# Mutating a nanobody against a ThiS family protein

The target was a ThiS family protein from Planctomycetaceae.

Target sequence: MPRVFIPPHVRRLVDGQKQIEVEGSTVEKLVSNLDAQYPGVREVLCLDGALKPGLAVAVDGSMSNRGLHQSVKQESEVHFLPAVGGG

Starting nanobody, numbered sequentially along the chain: QVQLQESGGGLVQAGGSLRLSCTYSGQTSSIEFMGWFRQAPGKERETVATILVAYGITQYADAVKGRFTISRDNAKDTVYLEMNSLKPEDTAVYYCASGDSPASLSAFKNWGQGTQVTVSS

The predicted pose of the binder on its target:
Amino acid sequence: MPRVFIPPHVRRLVDGQKQIEVEGSTVEKLVSNLDAQYPGVREVLCLDGALKPGLAVAVDGSMSNRGLHQSVKQESEVHFLPAVGGG
Amino acid sequence: QVQLQESGGGLVQAGGSLRLSCTYSGQTSSIEFMGWFRQAPGKERETVATILVAYGITQYADAVKGRFTISRDNAKDTVYLEMNSLKPEDTAVYYCASGDSPASLSAFKNWGQGTQVTVSS
């Protein structure tokens, strides 16, 4: 399963966990499956069918420009982190 | 706490290159993000580049993408900024800082003294 690293401002919704193993082949599916287990996660990560303004995703150490559409592998490490320059 | 020291600034011609270094010490195990920032005379301090230290994930301001590279050397407790294709607009005091989030300057709590970079045409 992909390993999702939870940003600090979201950790309260997931019982304080810093990382969670979650099924999914895209970032969108990971968010949906997180939200099914931890209601409210989608609303804090997403707005209008996209990641919230000021939020970015990195997969396997590389920043993605595809957002929710970004593909993930079964053993991928996925980070949600604040974007630079959103300031 | 954390002490930061920048070095490597100087005078360089447009199109040239410089490498800045930031050595950090103290309670460094708590560092989550490091970054390079700059402030030109009469302007606000702005983000240049950040790195999520544990995982090496980097982000850049649009103005420096493709020209600047932030990196780290964990063995030396040092973060670098490689600056290539320098322009007069890059002239500023460059600061290293550590903090909890790359999203705003207020999330960076420990700052170096700065190093001057001057790019002549």
């Amino acid at each position: 399963m992909p390993r999702v690293f939870i940003p600090p401002h979201v950790r309260r919704l997931v019982d304080g966990q810093k990382q969670i193993e979650v099924e999914g082949s895209t970032v969108e599916k990971l968010v949906s499956n997180l939200d099914a287990q931890y209601p409210g996660v989608r609303e804090v990560l997403c707005l209008d069918g996209a990641l919230k303004p000021g939020l970015a995703v990195a997969v396997d150490g590389s920043m993605s420009n595809r957002g929710l559409h970004q593909s993930v592998k079964q053993e991928s490490e996925v980070h949600f982190l604040p974007a630079v320059g959103g300031g | 706490q954390v002490q930061l020291q920048e070095s490597g600034g100087g005078l360089v011609q447009a199109g040239g290159s410089l490498r800045l270094s930031c050595t950090y010490s103290g309670q460094t195990s708590s560092i989550e993000f490091m970054g390079w920032f700059r402030q030109a005379p009469g302007k606000e301090r702005e983000t240049v580049a950040t790195i999520l230290v544990a995982y090496g994930i980097t982000q850049y301001a649009d103005a420096v993408k493709g020209r600047f590279t932030i990196s780290r050397d964990n063995a030396k407790d040092t973060v670098y900024l490689e600056m290539n294709s320098l322009k007069p607009e890059d002239t500023a005091v460059y600061y290293c800082a550590s903090g909890d989030s790359p999203a705003s300057l207020s999330a960076f709590k420990n700052w170096g003294q700065g190093t001057q970079v001057t790019v002549s045409s």

Every structure and outcome described here was computed, and none was measured.

## Y55I and P102N

In the starting binder, Y55 in CDR2 lay against target F5 and H79, and P102 in CDR3 against target P82. Replacing both brought a large predicted loss. The variant could not be placed reliably on the target, perhaps because each mutation removed a ring that supplied packing.

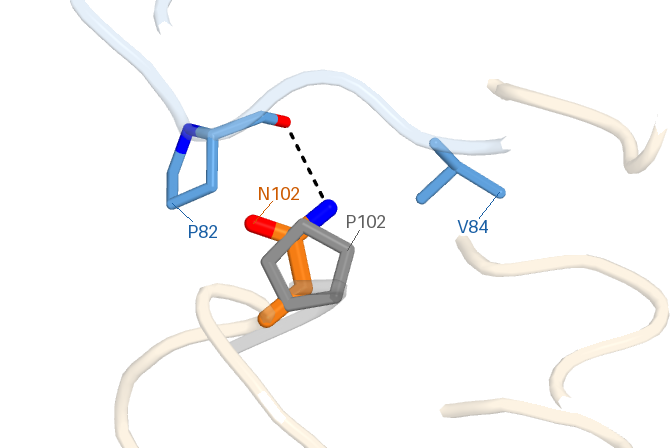
P102N near target P82 and V84, with the old side chain gray, the new one orange and target residues blue. Here and below, any dashes link polar atoms that lie close in one sampled model; a bond that most other predictions lack is treated as absent in the text.

## Y55D and A103V

Binder Y55 became aspartate, while A103 in CDR3, which grazed target P82 and A83, became valine. Predicted affinity fell sharply, and no dependable pose emerged. A short, charged side chain probably suited the rings of target F5 and H79 poorly, though valine may have contributed.

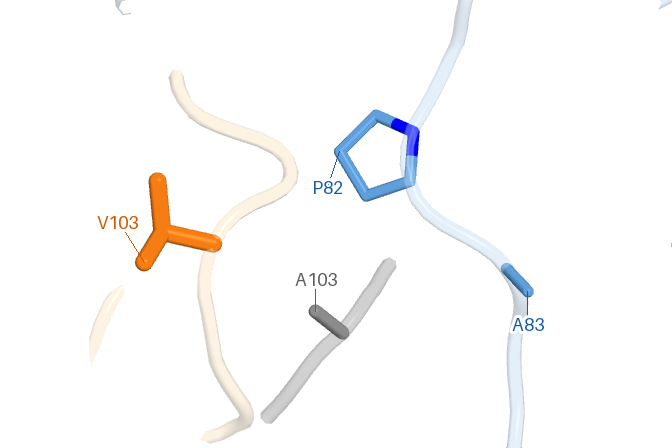
A103V overlaid on the earlier pose, beside target P82 and A83.

## Y55M and S101G

Methionine replaced the same tyrosine, and glycine replaced binder S101, which just brushed target P82. This variant was predicted to bind much worse, and its position was uncertain. Methionine is hydrophobic but lacks a flat face, and glycine may have loosened CDR3.

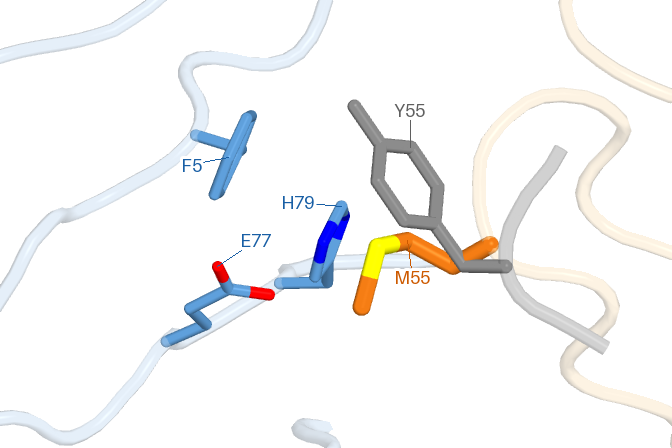
Y55M with target F5, E77 and H79.

## Y55F and D100L

Binder Y55 lost its hydroxyl, and D100 in CDR3, which had no lasting target contact, became leucine. The predicted effect was positive, and this variant replaced the start as the running best.

F55 still rested on target F5 and H79, suggesting that the hydroxyl was dispensable. L100 made no stable contact, so the contacts did not explain the gain.

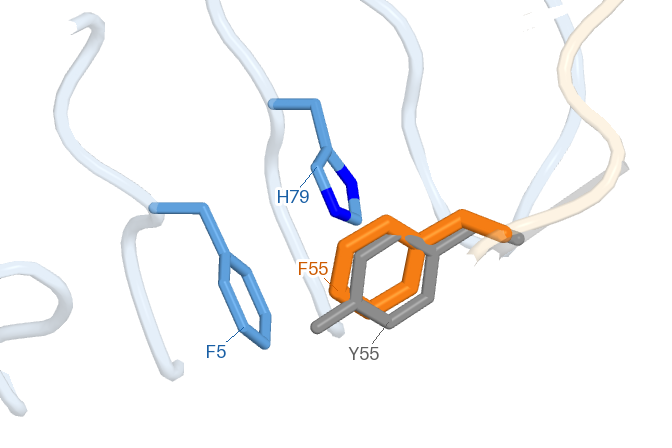
Y55F beside target F5 and H79.

## E32V and T58I

Binder E32 in CDR1 had no persistent contact, and T58 in CDR2 only skimmed target M63. Making both hydrophobic was expected to hurt badly. No reliable pose resulted, and the sparse original contacts offered little explanation.

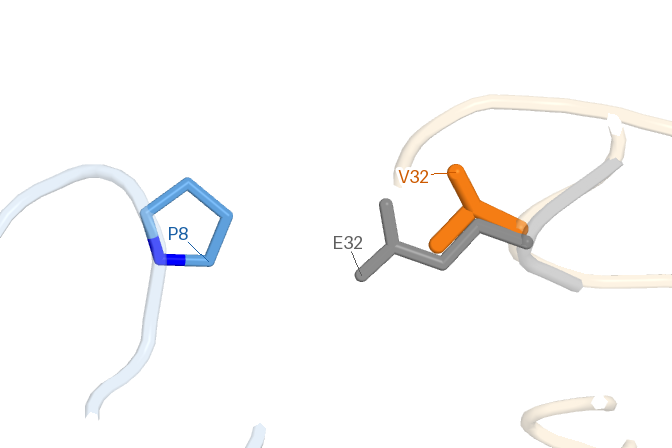
E32V superimposed on the earlier pose, near target P8.

## F55V and A103G

Both mutations shrank binder side chains: F55 lay on target F5 and H79, and A103 lightly touched target P82, A83 and G85. The predicted loss was large, with no trustworthy placement. Valine may have been too short to replace the ring, and glycine may have added unwanted flexibility.

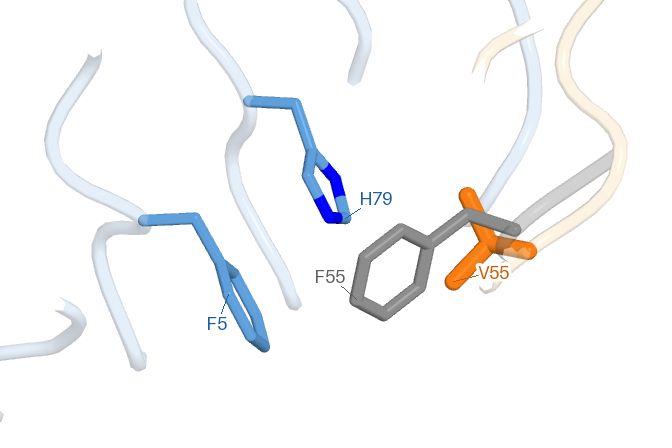
F55V with target F5 and H79.

## F55E and A103L

The same two binder residues became glutamate and leucine. Predicted affinity fell far below the running best, and the binding mode was unresolved. Glutamate, like aspartate, put a charge where a ring had packed, while leucine may have crowded the target.

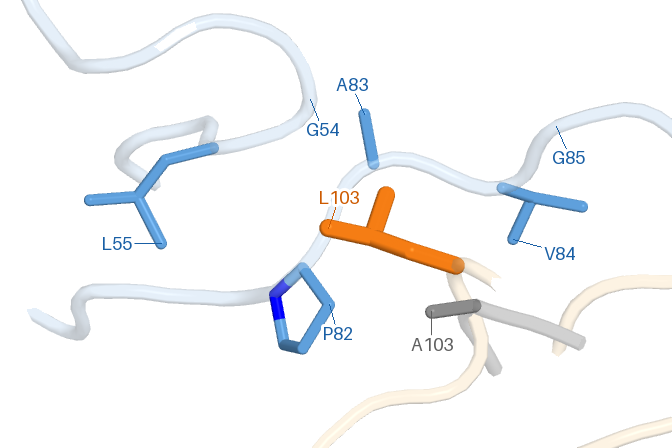
A103L among target G54, L55 and P82 through G85.

## F33L and P102W

Binder F33 in CDR1 contacted target L81. Binder P102 lay on target P82 and shared a backbone-to-backbone hydrogen bond with target G85. Together, the mutations were predicted to improve binding, and both entered the running best.

The binder shifted. W102 spread across target P7, P8, H9, L81 and P82, while L33 met target P82. Binder E32 gained a salt bridge to target R11, and binder L52 and L100 reached target H79 and P82, respectively. Tryptophan's broad face plausibly suited this proline-rich surface, but the smaller L33 may also have enabled the shift.

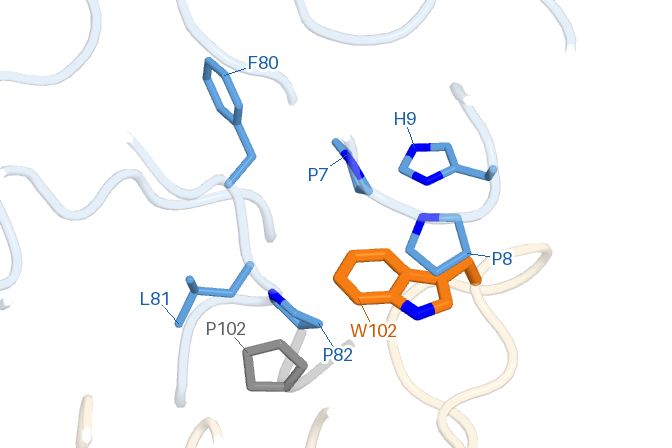
P102W with the old binder overlaid on the new pose, among target P7, P8, H9, F80, L81 and P82.

## F55L and L105Y

Leucine replaced binder F55, the partner of target F5 and H79, and tyrosine replaced L105 in CDR3, which made glancing contact with target P82. The predicted effect was strongly negative, and the pose was doubtful. Either the missing ring at 55 or the added bulk at 105 could have been responsible.

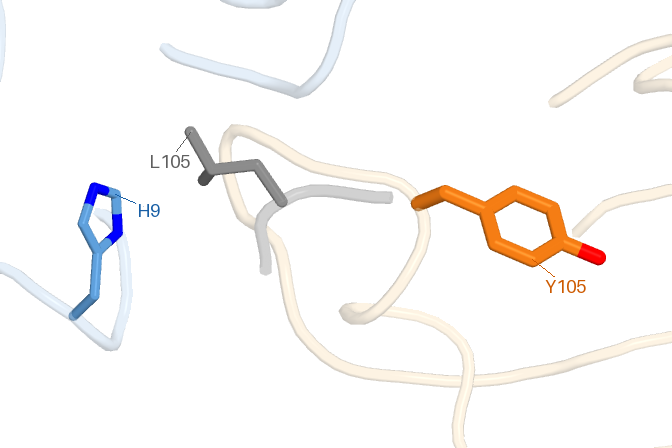
L105Y laid onto the earlier pose, near target H9.

## A107S and F108Y

Each mutation added a hydroxyl to a binder CDR3 residue that lacked steady target contact. Predicted affinity rose, making this variant the running best. Neither new residue engaged the target consistently. An effect on loop shape was possible, but direct contacts gave no explanation.

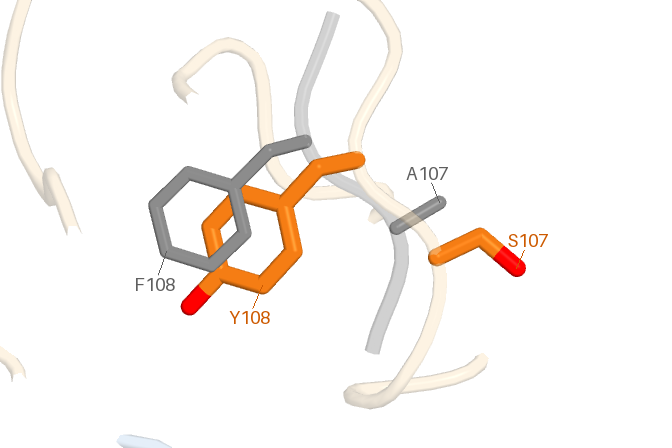
A107S and F108Y, with no target residue close enough to draw.

## I57Y and A103H

Binder I57 in CDR2 nestled against target A58, G61 and H79, while binder A103 now grazed target H9. Enlarging both was expected to hurt considerably. No convincing pose formed, possibly because tyrosine was too large for the spot isoleucine had occupied.

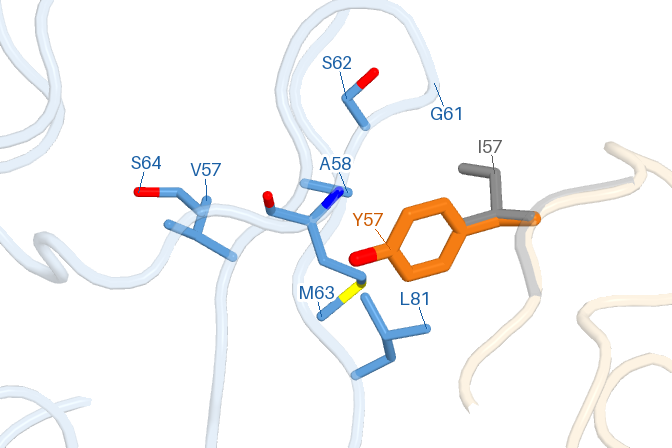
I57Y overlaid on the earlier pose, near target A58, G61, M63 and L81.

## F55K and L100E

Charges replaced two hydrophobic binder residues: F55, against target F5 and H79, and L100, against target P82. The result was a large predicted loss.

K55 formed a salt bridge with target E77 and kept H79, but lost F5. E100 left target P82 and only brushed P8. Binder W102 and A103 gained packing against target F80 and H9, respectively. These additions apparently could not repay the lost hydrophobic contacts.

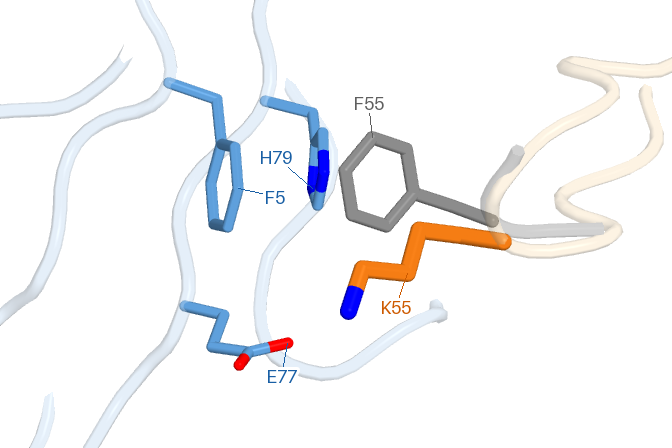
F55K with target F5, E77 and H79.

## L52F and L105S

Binder L52 in CDR2 touched target H79, and binder L105 by now rested on target G54, L55 and P82. The variant was predicted to bind far worse and had no credible pose. Serine probably left that nonpolar patch uncovered, and phenylalanine may have crowded H79.

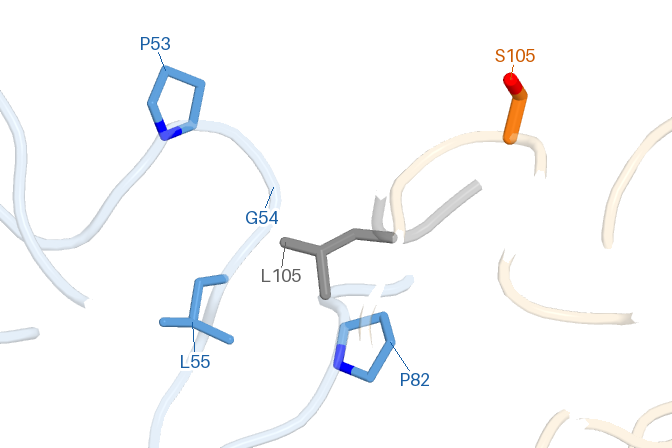
L105S superimposed on the earlier pose, beside target P53, G54, L55 and P82.

## E32Q and L100M

Binder E32 formed the salt bridge to target R11, and binder L100 leaned on target P82. Although both mutations were conservative, predicted affinity fell steeply and the pose became uncertain. Glutamine's lack of charge was one plausible cause, and methionine's different shape another.

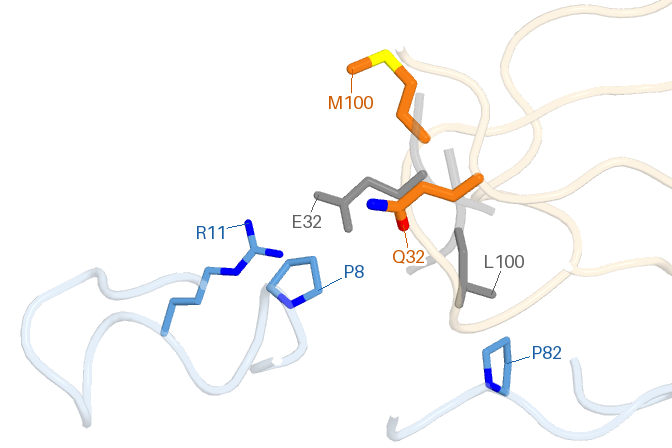
E32Q and L100M with target P8, R11 and P82.

## F55Y and W102P

Two binder positions returned to their starting residues. F55 had contacted target F5 and H79, and W102 had covered target P7, P8, H9, L81 and P82. The predicted loss was large.

Y55 kept both partners, but P102 reached only P82. The binder moved, L100 lost target P82, and L105 lost target G54 and L55. This pointed toward tryptophan as a support for the CDR3 interface, although its effect was not isolated.

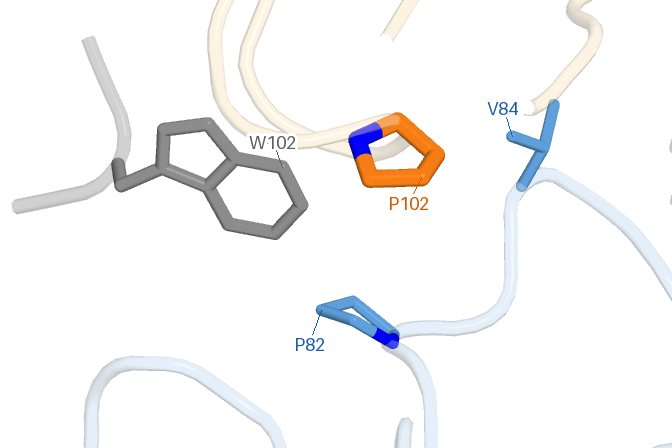
W102P with the old binder overlaid on the new pose, near target P82 and V84.

## F55W and A103S

Binder F55, on target F5 and H79, grew to tryptophan, and A103, at the edge of target H9, became serine. This pair was expected to hurt greatly.

W55 retained both partners, while S103 had no stable contact. Binder L100 lost target P82, and binder L105 lost target L55. The larger ring or the new hydroxyl may have unsettled CDR3.

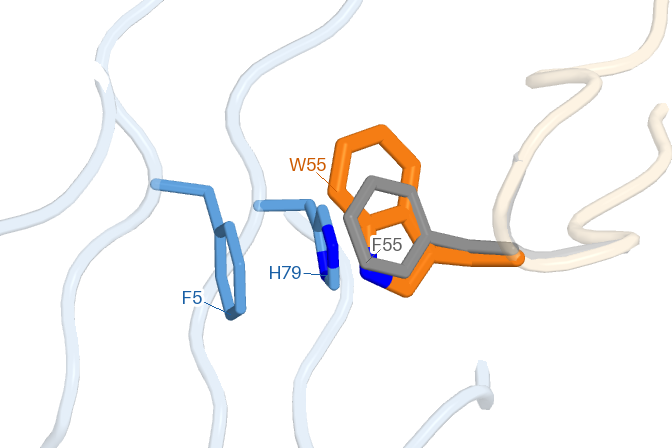
F55W beside target F5 and H79.

## What the target wants from a binder

The overall best design carried F33L, Y55F, D100L, P102W, A107S and F108Y. It was predicted to bind far better than the start, with a confidently modelled interface.

Final sequence: QVQLQESGGGLVQAGGSLRLSCTYSGQTSSIELMGWFRQAPGKERETVATILVAFGITQYADAVKGRFTISRDNAKDTVYLEMNSLKPEDTAVYYCASGLSWASLSSYKNWGQGTQVTVSS

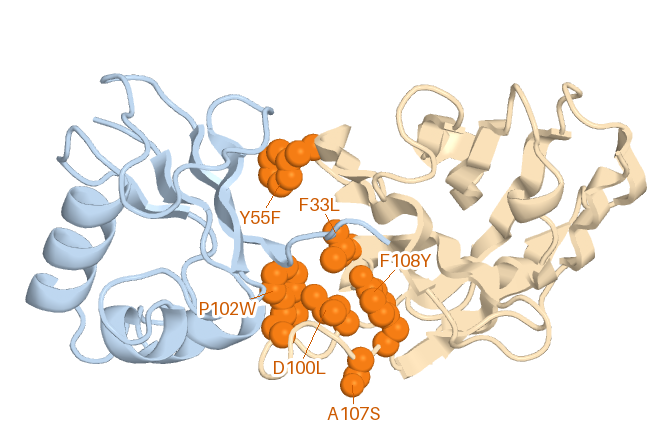
The whole final complex, with the target pale blue, the binder pale orange and side chains that differ from the start as orange spheres.

The predictions favored hydrophobic coverage around target P82, supplied by binder L33, L100, L105 and the broad ring of W102, which also reached target P7 through H9. In CDR2 they favored phenylalanine at 55 against target F5 and H79, flanked by aliphatic L52 and I57. An acidic residue at binder 32 complemented target R11.

Unmutated contacts completed the interface. Binder Q59 hydrogen-bonded to the backbone of target P82 and V84, binder T47 and T50 met target V84, and binder D62 lay against target G86. Binder S107 and Y108 were favored as a pair, for unclear reasons.

The predictions argued against nonaromatic residues at binder 55, extra bulk at 52, 55 or 57, charge at 100, and replacing E32, W102, A103 or L105. Because every variant carried paired mutations, these preferences remained inferences about individual positions.